# Side-chain replacements in a minibinder against Microlunatus MobA

The target is molybdopterin-guanine dinucleotide biosynthesis protein A (MobA) from Microlunatus.

Target sequence: MPGTWVVVLAGGASRRFGSDKLAADLDGRTLLDATLSSVPDGLPVVVVGPERPVGRSVDFVREDPPGGGPAAGLVTGLRAALDAGAEQVTTLPGDAPGAGGGTGLLLAALADHDLAVAVGDDGQVFPLQLACTRGGAARFLAAAGDGAGLSPRRLLAPLDPVRVEVGPSALRDVDRPEDLGAVRDQWTA

Starting binder: MFSKRERRYLLGMRILLEFARRGFPDAVRQGAELFAIVRRRDVSPEFLAALEELFREAEEARR

Backbone model:
């Protein structure tokens, strides 16, 4: 699958979690490492955030500007993937350990569209779970600039991404320590 | 040789097969939805056969 890259956003604050949530234990691995293990095999990965031990080969890049928020993280990751030669990119947040399960439909949507976004069954948009062609990434980057302080949802709306329903297991994130129990249960059924 | 459009459909189905093998509960249904969409497209018979083979593997992996 040449030319397909994955961007994982790992630079967010952990304030509501009370500790570094991406280091939290999830069945003997960190939350970030669980999320990385959900990425399809054989796809190169850029992680946007501070370097940490992880269980697969990835390229770490730092947010620029630091602390610019999730849109700046998307800009940083997309640029890094495109500079590495990506022809299409899918993105996911580092705190959604099932998110790799949504990438198949998101990437397939690029057969007919340059930009796709994950939605829930209620139509809620998950703006950090994207897929784009090189051309779709260019449209996003042109709108976003450096992305600092911008809302990903507001940036995406005028770009008219195709909406792709990916199922609740792919969309569930960990925001509080009690959320870890729900995530553990989705893989044991 | 498959077109870029056709290769993107195959990429999506290969990923869904991987997740069917991992026991992801939605993967087979999503594969069926993708296959139903692609059958209505102007695609080569060789491509459609390749895509159908992947979907059948995903169905079998659920068992």
């Amino acid at each position: 699958m040449p030319g397909t890259w994955v961007v994982v956003l790992a630079g967010g604050a952990s304030r509501r979690f009370g500790s570094d949530k991406l280091a939290a234990d999830l069945d003997g691995r960190t939350l970030l490492d669980a999320t990385l293990s959900s990425v399809p095999d054989g796809l190169p990965v850029v992680v946007v955030g501070p370097e940490r031990p992880v269980g697969r080969s990835v390229d770490f890049v730092r947010e620029d500007p630091p602390g610019g928020g999730p849109a700046a993280g998307l800009v940083t990751g997309l640029r890094a993937a495109l500079d590495a030669g990506a022809e299409q990119v899918t993105t996911l947040p580092g705190d959604a350990p099932g998110a790799g399960g949504g990438t198949g439909l998101l990437l397939a949507a690029l057969a007919d569209h340059d930009l796709a976004v994950a939605v829930g069954d209620d139509g809620q948009v998950f703006p950090l779970q994207l897929a784009c062609t090189r051309g779709g990434a260019a449209r996003f980057l042109a709108a976003a600039g450096d992305g600092a302080g911008l809302s990903p949802r507001r940036l995406l709306a005028p770009l008219d991404p195709v909406r792709v329903e990916v199922g609740p297991s792919a969309l569930r994130d960990v925001d509080r320590p009690e959320d870890l129990g729900a995530v553990r249960d989705q893989w044991t059924a | 040789m498959f077109s870029k459009r056709e290769r993107r459909y195959l990429l999506g189905m290969r990923i869904l097969l991987e997740f069917a093998r991992r026991g992801f509960p939605d993967a087979v249904r999503q594969g069926a939805e993708l296959f139903a969409i692609v059958r209505r497209r102007d695609v080569s018979p060789e491509f459609l056969a390749a895509l159908e083979e992947l979907f059948r593997e995903a169905e079998e992996a659920r068992r």

All structures and binding effects here are computed, not measured, and may be mistaken.

## The end of helix 1 and the start of helix 2

The first step gives the binder arginine in place of Glu18, tyrosine in place of Phe19, phenylalanine in place of Arg22 and valine in place of Leu34. The mutant's predicted binding is greatly diminished. Originally, Phe19 lies against target Ser38, Pro40, Gly100 and Gly101, and Arg22 forms a salt bridge with target Asp41. The mutant cannot be placed reliably, so the cause is unclear. The starting design remains the parent, meaning the best design so far, on which the next step builds.

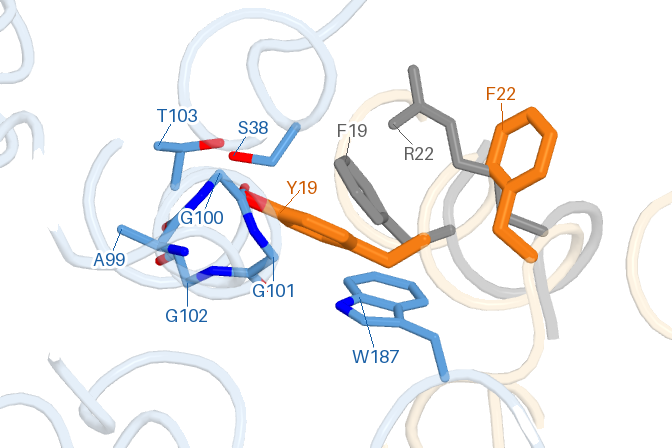
Tyr19 and Phe22 laid onto the parent's pose near target Ser38, Gly101 and Trp187, with old side chains gray, new ones orange and target residues blue. Here and below, any dashes link polar atoms that lie close in one sampled model; the discussion ignores those that don't recur across predictions.

With glutamate in place of Ala27, the target is predicted to be engaged far worse than by the parent. Alanine makes no steady contact, whereas glutamate reaches target Gly101, and binder Glu18 loses its hydrogen bond to the backbone of target Asp41. Pressing an unpaired charge against a glycine may be costly. The replacement is dropped.

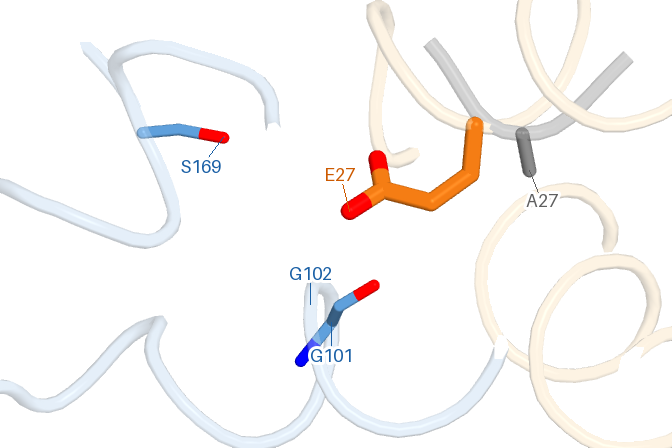
Glutamate in place of Ala27, near target Gly101, Gly102 and Ser169.

## The face of helix 1 and its surroundings

Next come glutamate in place of Arg7, phenylalanine in place of Leu11, leucine in place of Ile15 and methionine in place of Phe19. Modelled binding is better than the parent's. Glu7 grazes target Met1, Phe11 retains target Met1 and Thr4 but not Leu107, and Leu15 retains target Pro40 and Gly104. Met19 covers target Pro40 and Gly101, perhaps fitting this shallow surface more easily than a rigid ring. No replacement can be credited alone, and together they make the new parent.

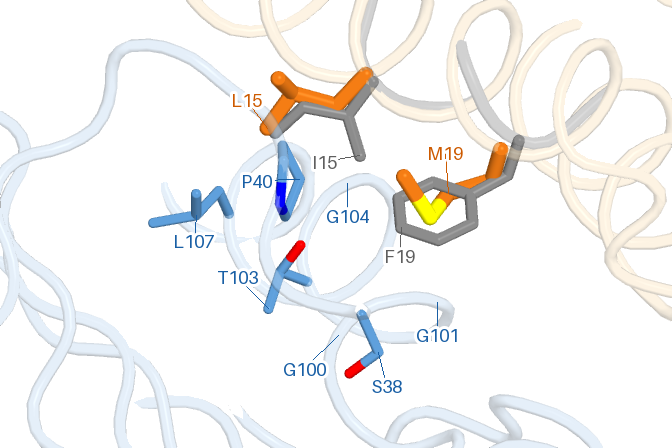
The new Met19 and Leu15, near target Pro40, Gly101 and Gly104.

Lysine in place of Arg5, tyrosine in place of Phe24 and glutamine in place of Leu34 have an unfavorable predicted effect on binding. Target Asp112 loses its salt bridge to binder position 5 and its hydrogen bond to binder Tyr9. Tyr24 shifts from target Ser169 and Ala170 toward Ser38 and Gly98, while Gln34 trades target Ala108 for Leu105. Letting go of Asp112 is one plausible cause, and the parent stays.

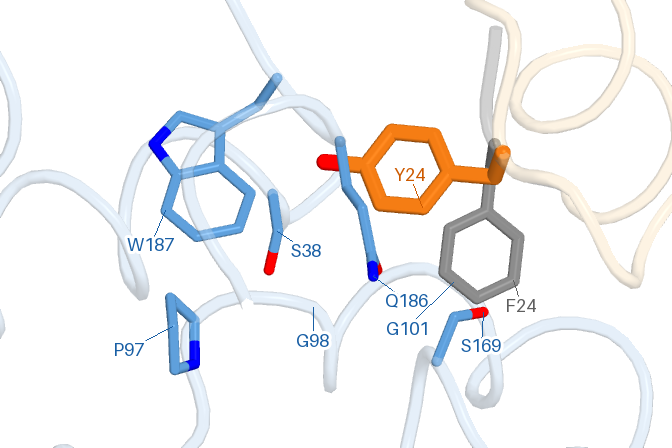
Tyrosine in place of Phe24, near target Ser38, Gly98 and Gly101.

For valine in place of Arg22, computed binding is lower. Arginine donates a hydrogen bond to the backbone of target Ser37, but the short, nonpolar valine only brushes target Trp187. Binder Glu18 also loses its hydrogen bond to the target backbone. This edge seems to suit a long polar side chain, and arginine is retained.

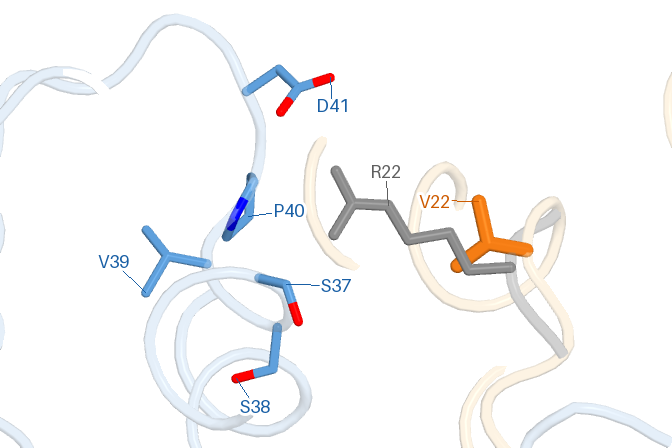
Valine in place of Arg22, near target Ser37, Pro40 and Asp41.

Predicted affinity with histidine in place of Phe55 shows no real departure from the parent's. Neither side chain at this helix 3 position makes steady contact with the target, which probably explains the indifference. The parent keeps Phe55.

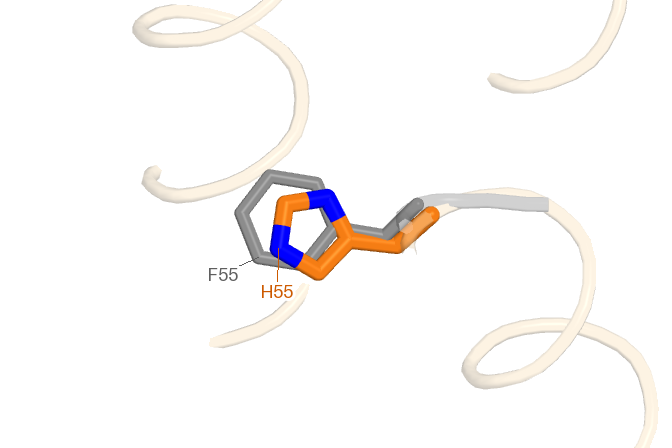
Histidine in place of Phe55, with no target residue close enough to draw.

## Along the target's glycine-rich helix

The next mutant has lysine in place of Glu7, asparagine in place of Met19, serine in place of Phe24 and leucine in place of Gln30. Its predicted binding is diminished. Lys7 still only grazes target Met1, and Ser24 meets target Trp187 instead of the ring's former partners. Asn19 exchanges packing against target Pro40 and Gly101 for a hydrogen bond to the Gly100 backbone, while Leu30 cannot make glutamine's hydrogen bond to the backbone of target Val166. Either loss could matter, and nothing is carried forward.

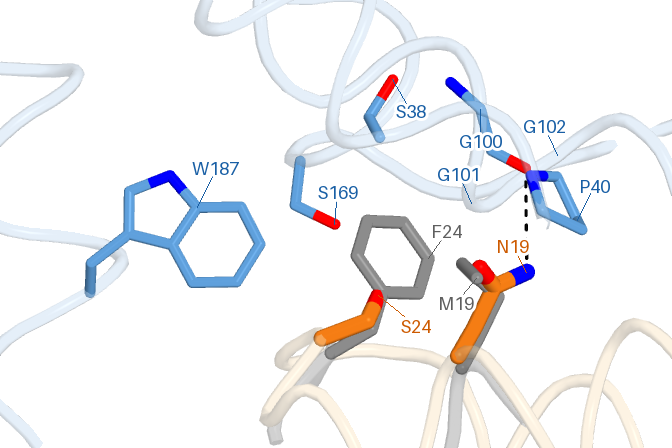
The new Ser24 and Asn19, near target Pro40, Gly100 and Trp187.

With methionine in place of Arg5, valine in place of Met19 and isoleucine in place of Asp26, modelled engagement is far worse than the parent's. No trustworthy pose emerges. Nonpolar side chains cannot reproduce the salt bridge from Arg5 to target Asp112 or the hydrogen bonds from Asp26 to target Ser169, so the binder may lose anchors at both ends of the interface. The parent stands.

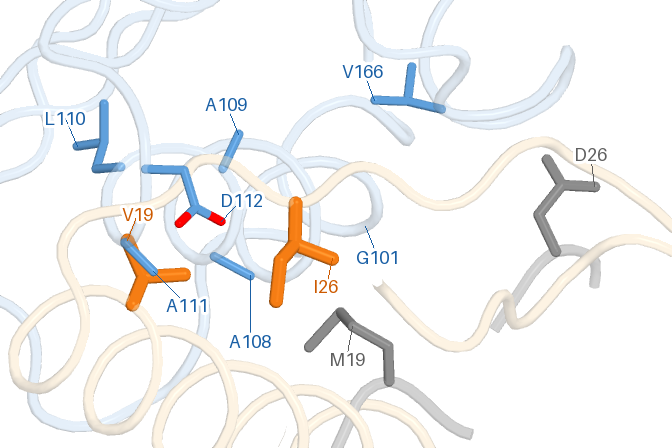
Ile26 and Val19 laid onto the parent's pose, with target Gly101, Asp112 and Val166 among the residues drawn.

After putting glycine in place of Arg5, leucine in place of Phe11, tryptophan in place of Leu15 and glutamine in place of Leu16, expected binding is far worse than the parent's. Trp15 reaches well beyond leucine's footprint to target residues including Val6, Leu43 and Thr90, and Gln16 hydrogen-bonds to the backbone of target Gly101 and Gly104. However, target Asp112 loses its links to binder positions 5 and 9, and glycine tends to destabilize helices. The tryptophan's wide reach may also reflect crowding. The set is discarded.

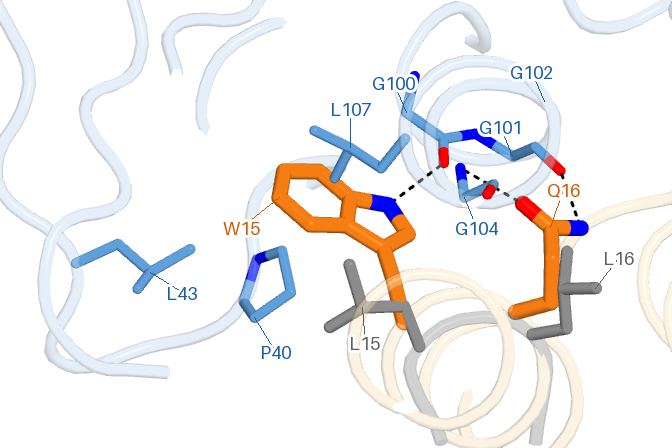
The new Trp15 and Gln16, near target Pro40, Leu43, Gly101 and Gly104.

Lysine in place of Tyr9, leucine in place of Phe11 and leucine in place of Gly12 have a strongly unfavorable computed effect. In the parent, Tyr9 hydrogen-bonds to target Asp112, and Gly12 sits just against target Gly104 and Ala108. Leu12 might hold the helices apart, but the mutant's placement is too uncertain to tell. The parent is unchanged.

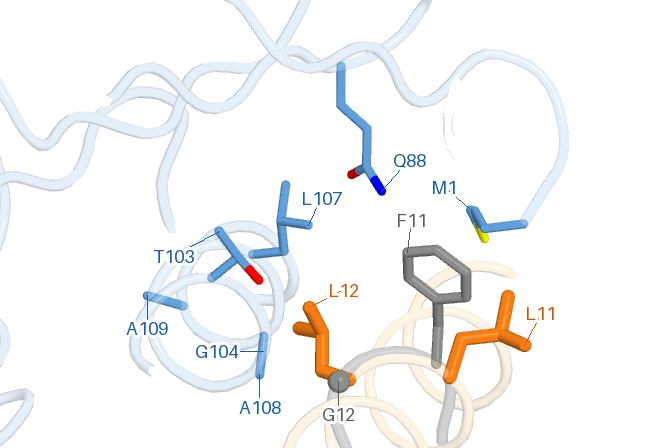
Leu11 and Leu12 laid onto the parent's pose, near target Met1, Gly104 and Ala108.

## The binder's loop and its polar neighbors

For serine in place of Phe24, this time alone, predicted binding is about steady. The ring rests on target Gly101, Ser169 and Ala170, whereas serine only skims Gly101 and Ser169. Binder Gln30 and Leu34 gain packing against target Val166 and Leu105, respectively, which may compensate. The parent keeps Phe24, though the ring looks dispensable and its removal alone is unlikely to explain the earlier Ser24 mutant's decline.

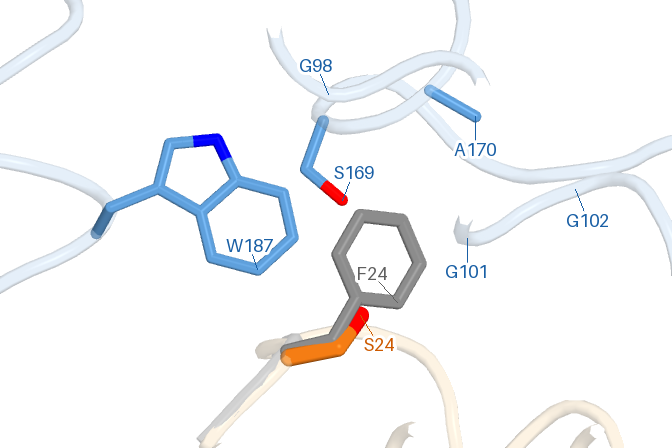
Serine in place of Phe24, near target Gly101, Ser169 and Ala170.

Computed affinity with asparagine in place of Asp26 declines sharply from the parent's. Aspartate hydrogen-bonds to the backbone and side chain of target Ser169. Asparagine merely brushes target Pro168 and Ser169, and binder Phe24 slips off its usual partners. Since the two side chains are similar in size, the charge probably matters: a carboxylate suits the exposed backbone NH groups at the start of a helix, where Ser169 sits. Asp26 stays.

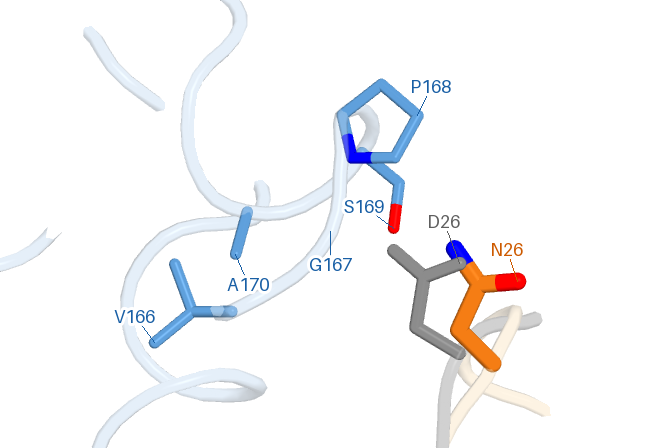
Asparagine in place of Asp26, near target Gly167, Pro168 and Ser169.

The following mutant carries lysine in place of Arg22, glutamine in place of Glu33 and alanine in place of Arg62. Its predicted binding is enhanced. Lys22 swaps a hydrogen bond to the backbone of target Ser37 for a salt bridge with Asp41. Where Glu33 hardly reaches target Leu105 and Glu165, Gln33 lies against the leucine and hydrogen-bonds to the glutamate's backbone, possibly helped by reduced charge repulsion. Position 62 has no steady contact either way. The contributions cannot be separated, and this mutant becomes the parent.

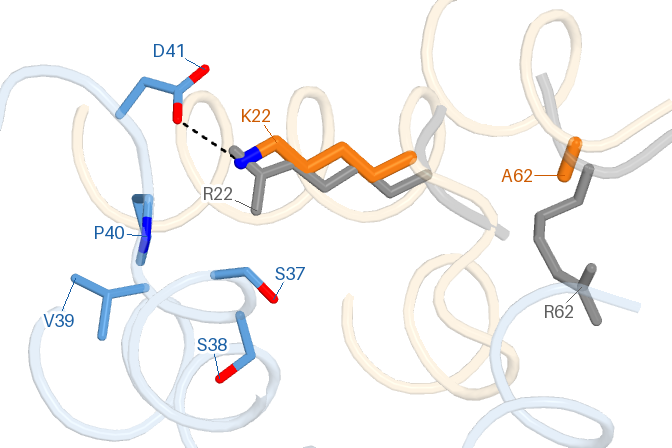
The replacements giving Lys22 and Ala62, with target Ser37 through Asp41 drawn.

## Where helix meets helix

With serine in place of Arg8, leucine in place of Tyr9 and isoleucine in place of both Phe11 and Met19, predicted engagement is far worse than the parent's. The hydrogen bonds from Arg8 to target Gln88 and from Tyr9 to target Asp112 disappear. Ile11 no longer reaches target Thr4, nor Ile19 target Pro40. These losses along helix 1 apparently outweigh a new salt bridge from binder Arg29 to target Glu165, and the parent stays.

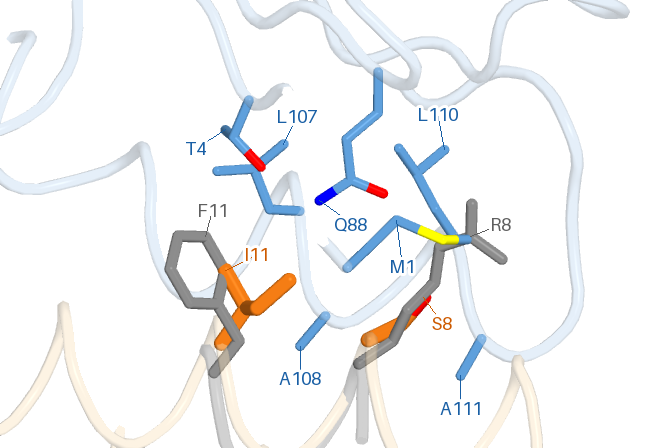
The new Ser8 and Ile11, near target Met1, Thr4, Gln88 and Ala111.

Modelled binding after putting methionine in place of Gly12 is far worse than the parent's. Methionine presses against target Gly104, Leu107 and Ala108, but binder Arg5 comes off target Ala111, binder Leu15 comes off target Gly104, and binder Tyr9 loses its hydrogen bond. The added bulk probably wedges apart helices that glycine lets sit close. Gly12 is retained.

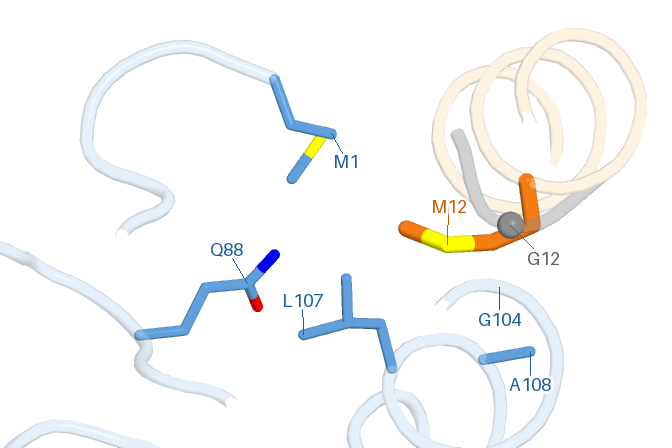
Methionine in place of Gly12, near target Gly104, Leu107 and Ala108.

Isoleucine in place of Leu16 has a favorable predicted effect on binding. Leucine contacts target Gly104, and isoleucine adds Leu105. Binder Asp26 also regains contact with target Gly167, and binder Arg29 forms a salt bridge with target Glu165. Moving the branch point without adding volume seems to improve the fit, and Ile16 is carried forward.

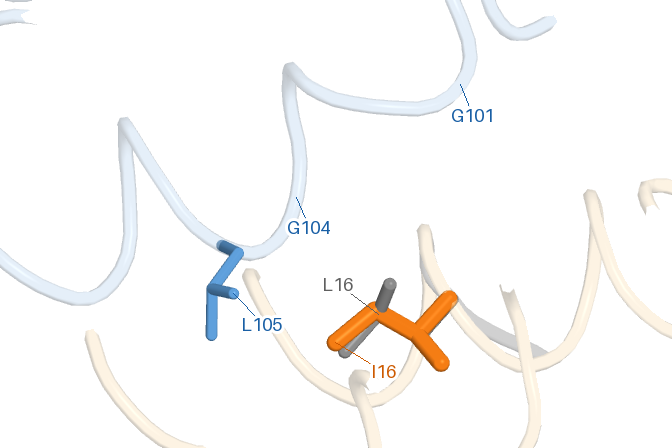
Isoleucine in place of Leu16, near target Gly101, Gly104 and Leu105.

For arginine in place of Lys4, threonine in place of Gly12, isoleucine in place of Gly23 and asparagine in place of Asp26, computed binding is much lower. There is no dependable pose to inspect. Asn26 is already costly alone and Thr12 adds bulk at a tight spot, making them likelier causes than positions 4 and 23, which in the parent only graze target Met1 and Trp187, respectively. None is kept.

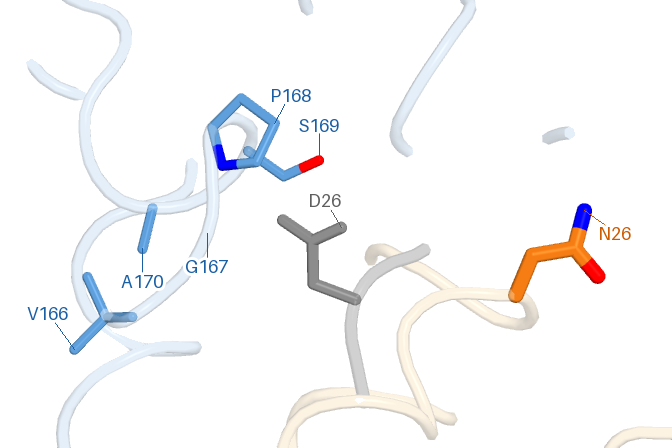
Asn26 laid onto the parent's pose, near target Gly167, Pro168 and Ser169.

## The interface as a whole

The best design, predicted to bind far better than the start, carries Glu7, Phe11, Leu15, Ile16, Met19, Lys22, Gln33 and Ala62.

Final binder: MFSKREERYLFGMRLILEMARKGFPDAVRQGAQLFAIVRRRDVSPEFLAALEELFREAEEAAR

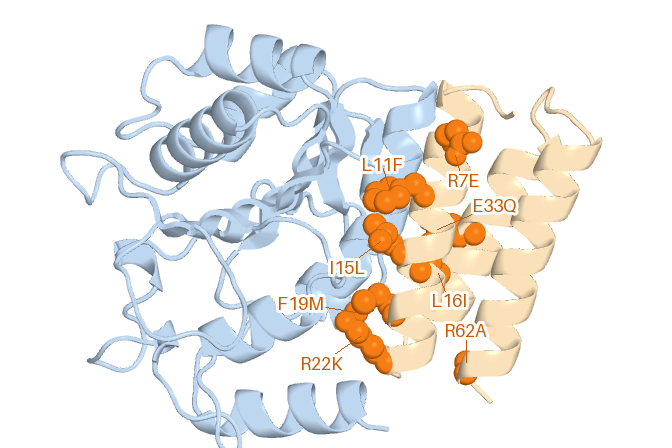
The final complex, with the target pale blue, the binder pale orange and side chains that differ from the start as orange spheres.

The predictions favor a binder whose first helix lies close against the target's glycine-rich helix. That means glycine at binder position 12 and medium-sized nonpolar side chains at 15, 16 and 19, covering target Pro40, Gly101, Gly104 and Leu105. Binder Phe11 extends this patch to target Met1 and Thr4.

Around that core, they favor well-matched polar groups. The clearest case is binder Asp26 at target Ser169, followed by a long, positive side chain at binder position 22 near target Asp41. Support is less direct for binder Arg5 and Tyr9 at target Asp112, binder Arg8 at target Gln88, and binder Gln30 and Gln33 along the backbone of target Val166 and Glu165, because these change only in combinations.

Binder Phe24 tolerates serine, and Phe55 tolerates histidine. The predictions argue against bulk at binder position 12, a short nonpolar residue at 22, loss of the carboxylate at 26 and glutamate at 27.